Client: What surface of the target does this binder cover?

Consultant: A mostly helical face of MobC, a plasmid mobilization relaxosome protein from Eubacteriales, where hydrophobic side chains lie among polar and charged ones. The 90-residue minibinder covers it with its first and third helices. All structures and outcomes here are model predictions, not experimental findings.

Client: Here is the target sequence: MKARTYKKLLRLNQDEQERLRYLSKSTGLNQEQVLRKVLMDAPLLERPTADYIKMSRQIAALGNNLNQLAHIANASGKVSNTDLLTAKQIMEQIWRYIKGGGVQ

And here is the starting binder: SNRKLTMKELKERLIYVAELVGTIIDKLKNGEDPFDEVMEVLKTVEEIVASGVSKSIIQAFIMMLTFLESAVKDPEAKRRIKKLIEELKQ

The predicted pose of the binder on its target:
Amino acid sequence: MKARTYKKLLRLNQDEQERLRYLSKSTGLNQEQVLRKVLMDAPLLERPTADYIKMSRQIAALGNNLNQLAHIANASGKVSNTDLLTAKQIMEQIWRYIKGGGVQ
Amino acid sequence: SNRKLTMKELKERLIYVAELVGTIIDKLKNGEDPFDEVMEVLKTVEEIVASGVSKSIIQAFIMMLTFLESAVKDPEAKRRIKKLIEELKQ
Repeated sequence: MKARTYKKLLRLNQDEQERLRYLSKSTGLNQEQVLRKVLMDAPLLERPTADYIKMSRQIAALGNNLNQLAHIANASGKVSNTDLLTAKQIMEQIWRYIKGGGVQ
Repeated sequence: SNRKLTMKELKERLIYVAELVGTIIDKLKNGEDPFDEVMEVLKTVEEIVASGVSKSIIQAFIMMLTFLESAVKDPEAKRRIKKLIEELKQ
């Protein structure tokens, strides 16, 4: 068992305190044990960074061009070699953005 | 499994999808069968979406898959692409 050497102070509102009391009672764990179990077992998703948001927007903007090609292809009933070249160029733009770290 | 991807892992998988799509496009231009590459795209997109990505990225995948469905000729490939598009729209 590793030593616990870090202290954190946590202030709870009324709803949070009532939830913690409920979990403690229902599990038989004390409140510290409940908080530790939630900390170690609960999945938390990372908050999106500015880089992730910019990447998502750039991918969506470029993807709209592919959707327009699909619409044209459905109207004509086939995909031309010019359409394939255009789609490849769009994918290369996405590639360049991802490889460049998304700063532009 | 639904584990969260790091930003590095997400970028690597997005690059992989883009490379696969480039290969699919090259094969279609050359009259080659891209079936295996299409299946790998679908698998990789499912893994990325399962990791928890934004609606913007999901919409971009729908747009990309819509183009691929129009571009491929194999009915089984079309069916599998269309199935994933419908799942992503839910």

How does the first candidate, with the swaps L14Q and F67W, fare?

Consultant: It ranks worse than the start. Binder Leu14, in helix 1, originally rests against target Met55 and Ile98, while binder Phe67, in helix 3, nestles among target Leu66, Leu69, Ala70, Val79 and Ala87. The candidate cannot be placed reliably. Glutamine may be too polar or tryptophan too bulky for these hydrophobic sites.

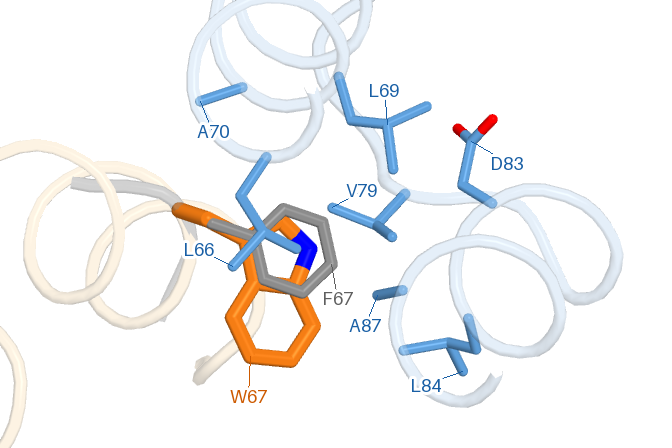
F67W is laid onto the earlier pose near target Leu66, Leu69, Val79 and Ala87, with the old side chain gray, the new one orange and target residues blue. In every panel, a dashed line is a polar contact in that particular model; the text follows the consensus of the predictions, so the two can differ.

Client: What about M63D with M64I, in helix 3?

Consultant: A large predicted gain makes this the running best. Binder Asp63 keeps methionine's contacts with target Gly63 and Asn67 and hydrogen-bonds to the backbone of Asn64. Binder Ile64 retains target Leu66 and adds Met91. Each seems matched to its surroundings, one polar and one hydrophobic, but neither can take the credit alone.

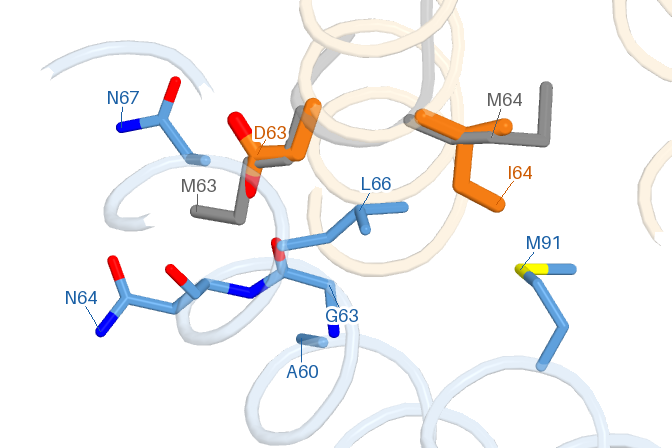
M63D and M64I are shown with target Gly63, Asn64, Leu66, Asn67 and Met91.

Client: And the loop swaps R3M and G52R?

Consultant: That candidate ranks far worse. Neither original residue touches the target consistently, and the new binding arrangement is uncertain, so contacts don't explain it. Possibly the binder's loop needs the flexibility of Gly52.

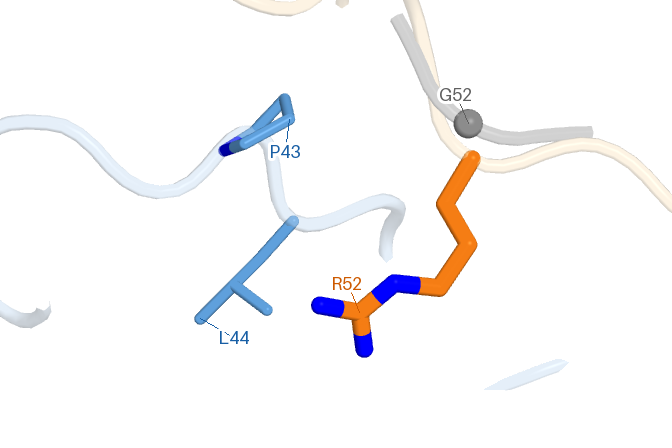
G52R is laid onto the earlier pose near target Pro43 and Leu44.

Client: What does D63E do by itself?

Consultant: The modelled interaction gets much weaker. Binder Glu63 still meets target Gly63 and Asn67 and bonds to the backbone of Asn64, so no lost contact accounts for this. With the charge unchanged, the likely difficulty is fitting a longer side chain so close to the target helix.

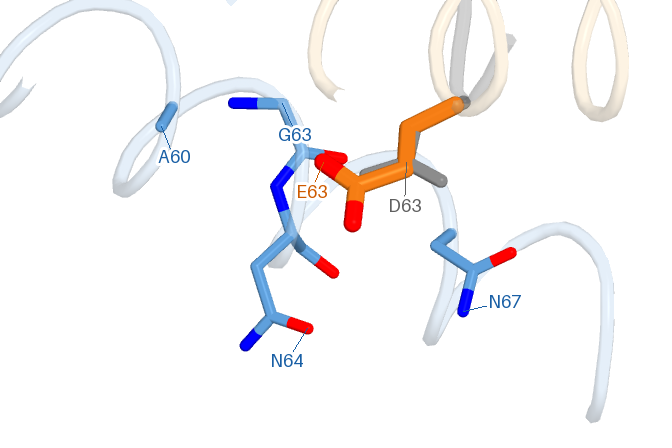
D63E appears beside target Gly63, Asn64 and Asn67.

Client: How about E19D with I64Y?

Consultant: The predicted effect is strongly negative. In helix 1, binder Asp19 keeps glutamate's hydrogen bond to target Trp95 but no longer lies against it. Binder Tyr64 keeps target Leu66 and trades Met91 for Gly63 and Ile94. Either the reduced packing or a big ring in isoleucine's space could be responsible.

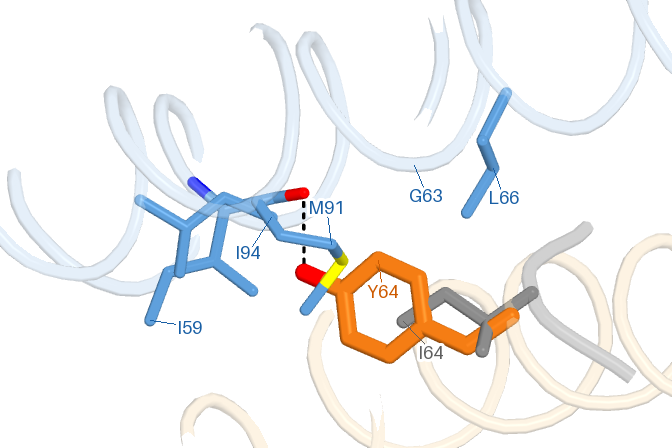
I64Y is drawn among target Gly63, Leu66, Met91 and Ile94.

Client: What happens with G22I, in helix 1?

Consultant: The modelled interaction gets much stronger, and the swap joins the running best. Binder Gly22 only grazes target Lys88, whereas Ile22 presses against Lys88, Met91 and Glu92. Isoleucine probably fills a gap, covering the methionine and the hydrocarbon stems of the charged residues. It may also steady the helix relative to glycine.

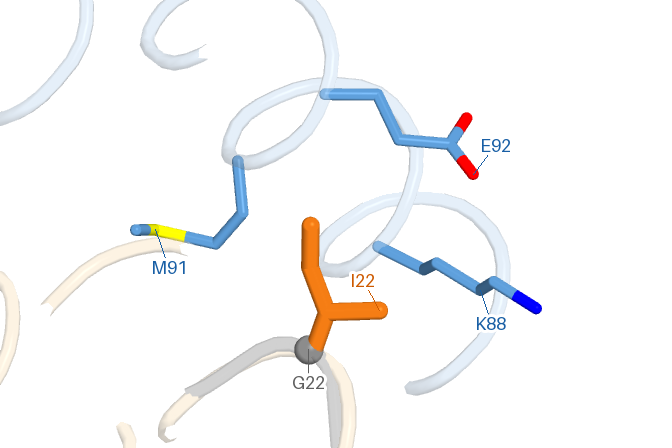
G22I faces target Lys88, Met91 and Glu92.

Client: And I57T, in helix 3?

Consultant: It brings a predicted loss. Binder Ile57 sits against target Tyr52 and Ser56, but threonine merely brushes target Ile59. The hydrogen bond from binder Ser54 to target Ser56 also disappears, suggesting that isoleucine's hydrophobic bulk helps seat the neighbouring loop.

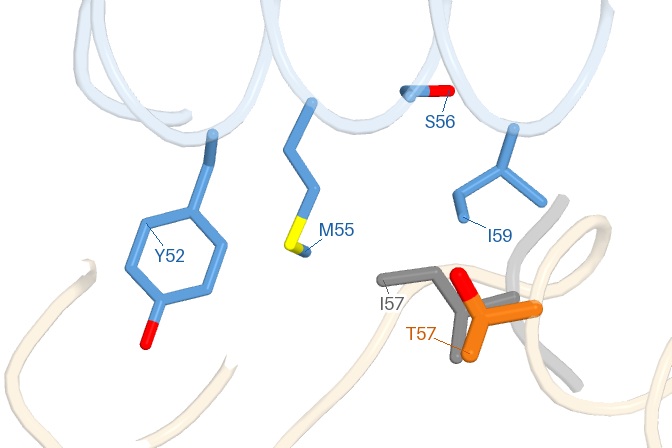
I57T is shown with target Tyr52, Ser56 and Ile59.

Client: What comes of S56L with S70L?

Consultant: This candidate ranks better, and both swaps carry forward. They lie toward opposite ends of helix 3. Binder Leu56 keeps the contact with target Ser56 and extends to Arg57 and Ala60. Binder Leu70 gives up serine's hydrogen bond to target Asn74 and instead leans on Ala70 and Asn74. Burying more surface plausibly outweighs that bond, though the two contributions aren't separated.

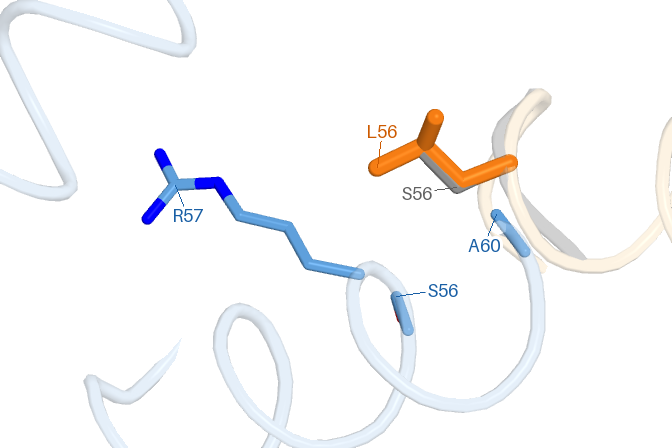
S56L lies opposite target Ser56, Arg57 and Ala60.

Client: How do A60S and A71E fare in that same helix?

Consultant: They give a large predicted loss. Binder Ser60 stays against target Ile59 and adds hydrogen bonds to the backbone of target Ile59 and Ala60. Binder Glu71 touches target Val79, as alanine does. However, binder Phe67 loses target Leu69 and Val79, and binder Leu28 loses target Leu84. Larger, more polar groups at these close hydrophobic contacts may disturb the packing around them.

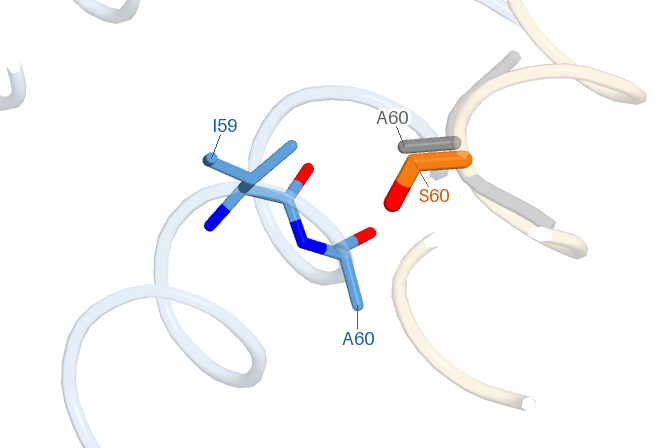
A60S sits beside target Ile59 and Ala60.

Client: What about L10F with A71T?

Consultant: The predicted effect is negative. Both keep their partners: target Tyr52 and Met55 for binder Phe10, in helix 1, and target Val79 for binder Thr71. Binder Ile57, though, shifts from target Tyr52 to Ile59. The ring may crowd that corner, but threonine could also contribute.

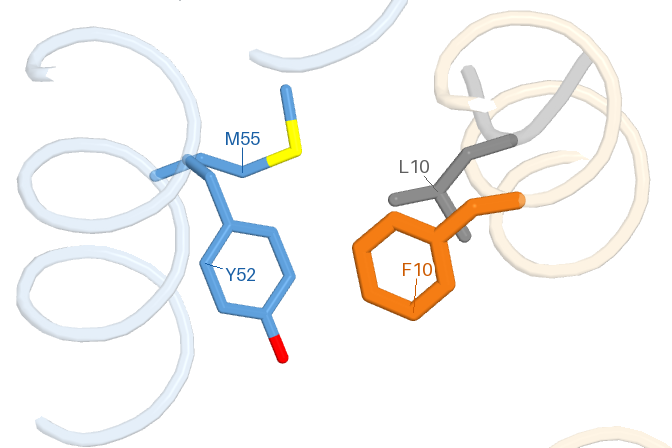
L10F is drawn with target Tyr52 and Met55.

Client: And K4R with M7I?

Consultant: The ranking is essentially unchanged, so the running best stays. Binder Arg4, in a loop, skims target Leu45, where lysine has no lasting contact. In helix 1, binder Met7 reaches target Asp51, Tyr52 and Met55, while Ile7 keeps only Tyr52. This edge of the interface appears fairly tolerant.

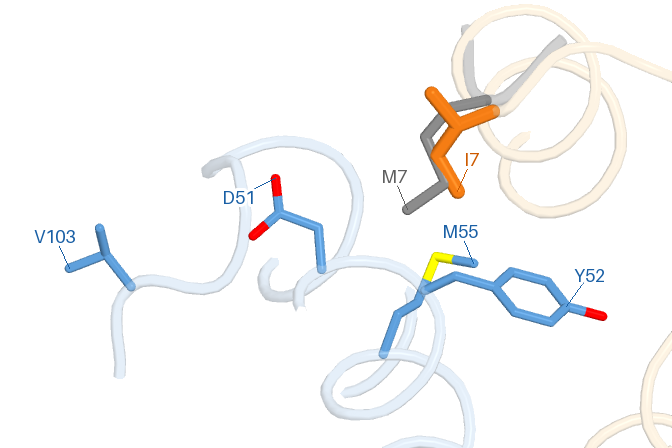
M7I appears near target Asp51, Tyr52 and Met55.

Client: What do I25F and D63S do together?

Consultant: The predicted effect is about neutral, and neither is kept. Binder Phe25, in helix 1, covers target Leu84, Ala87 and Lys88 just as isoleucine does. Binder Ser63 stays against target Gly63 and Asn67, with its hydrogen bond moving from the backbone of Asn64 to that of Gly63. Unless the swaps offset each other, shortness seems to matter more than charge at binder position 63.

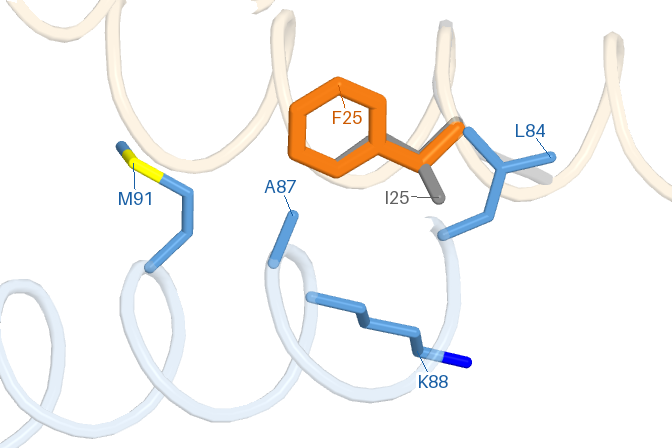
I25F faces target Leu84, Ala87 and Lys88.

Client: How about L14Y with L70R?

Consultant: The modelled interaction becomes far weaker. Binder Tyr14 retains target Met55 and Ile98, but nearby, binder Leu10 loses Met55 and binder Ser54 loses target Tyr52. Binder Arg70 leaves target Ala70 and Asn74 to hydrogen-bond with the backbone of Ala73 and Gly77. Tyrosine may wedge its neighbours away, and arginine's bonds may not repay the lost leucine packing.

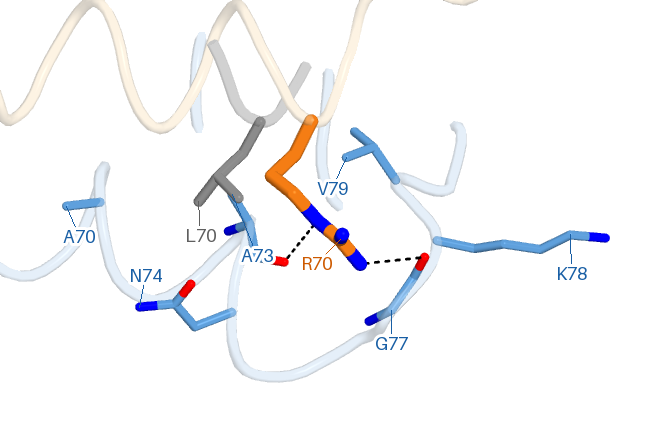
L70R is shown with target Ala70, Ala73, Asn74 and Gly77.

Client: What of I15V and A18G, in helix 1?

Consultant: The pair ranks worse. Binder Val15 keeps target Ile98 and Lys99 and adds contact with Trp95, including a backbone hydrogen bond. But binder Gly18 hardly reaches Trp95, on which alanine rests, and binder Glu19 loses its hydrogen bond to that tryptophan. Removing alanine's methyl group may leave a hollow and loosen the helix, although that swap isn't isolated.

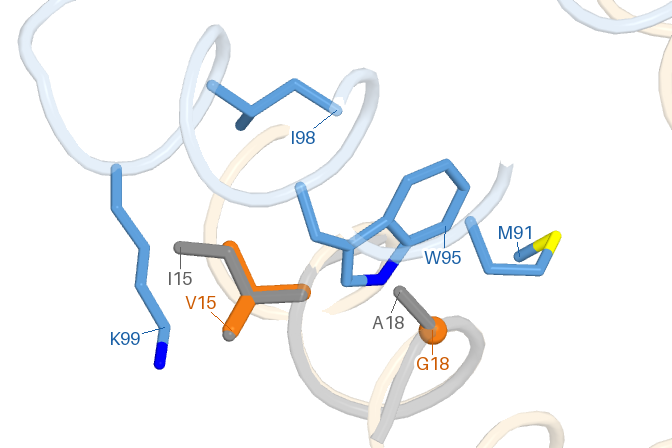
I15V and A18G are drawn with target Met91, Trp95, Ile98 and Lys99.

Client: And I25H with L70H?

Consultant: The predicted loss is large. Binder His25 keeps target Ala87 and Lys88 but drops Leu84. Binder His70 gains a hydrogen bond to target Asn74 but drops Ala70. Each site gives up a hydrophobic partner, so histidine is plausibly too polar for one or both.

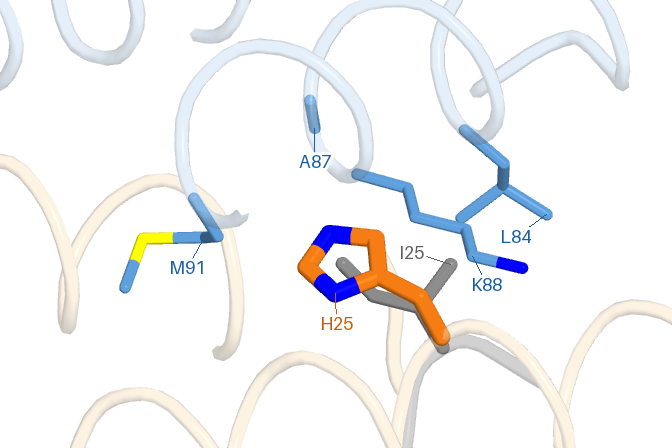
I25H appears with target Leu84, Ala87 and Lys88.

Client: What happens with L10G and I15Y?

Consultant: The modelled interaction weakens. Binder Gly10 has no side chain to replace leucine against target Tyr52 and Met55, while binder Met7 loses Met55 and binder Ile57 loses Tyr52. Binder Tyr15 holds target Ile98 but not Lys99. The cluster around binder Leu10 seems to come loose, though tyrosine may share the blame.

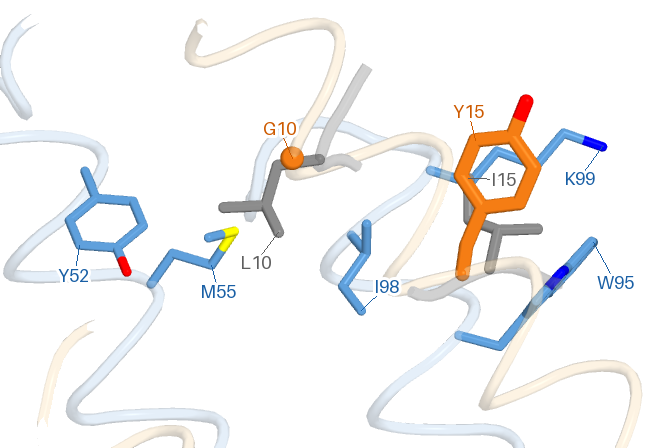
I15Y and L10G are shown with target Tyr52, Met55, Ile98 and Lys99.

Client: Which design ranks best overall?

Consultant: The one carrying M63D, M64I, G22I, S56L and S70L. It ranks far better than the start, and its interface is predicted with confidence. Its sequence is: SNRKLTMKELKERLIYVAELVITIIDKLKNGEDPFDEVMEVLKTVEEIVASGVSKLIIQAFIDILTFLELAVKDPEAKRRIKKLIEELKQ

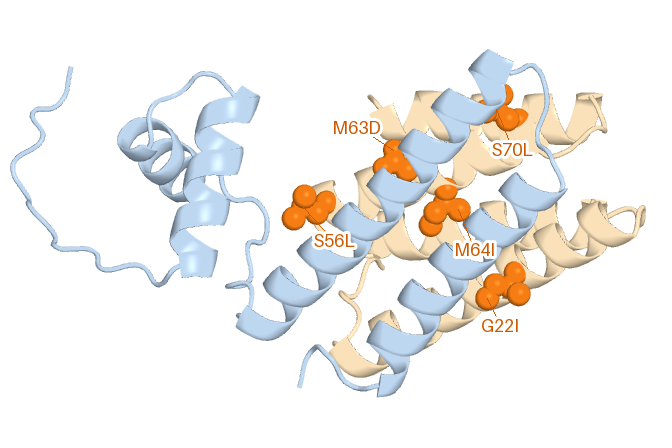
The whole final complex shows the target in pale blue and the binder in pale orange, with side chains that differ from the start as orange spheres.

Client: So what does this target want from a binder?

Consultant: The predictions favor closely fitted hydrophobic side chains along both helices. In helix 1, that means binder Leu10 and Leu14 around target Met55, binder Ala18 and the hydrogen-bonding Glu19 at target Trp95, and binder Ile22 and Ile25 over the target stretch from Leu84 to Glu92. Ile22 has the clearest support, since its predicted gain comes from a single swap.

In helix 3, they favor binder Ile57 at target Tyr52, binder Ile64 and Phe67 around target Leu66, and leucines at binder positions 56 and 70. Binder positions 60 and 71 appear to suit alanine, and position 63 a short polar residue.

They disfavor glutamate at binder position 63 and threonine at 57. Less certainly, because those swaps come in pairs, they disfavor glycine at helical contacts, larger rings at binder positions 10, 14, 64 and 67, and polar groups on hydrophobic patches, even where those groups add hydrogen bonds.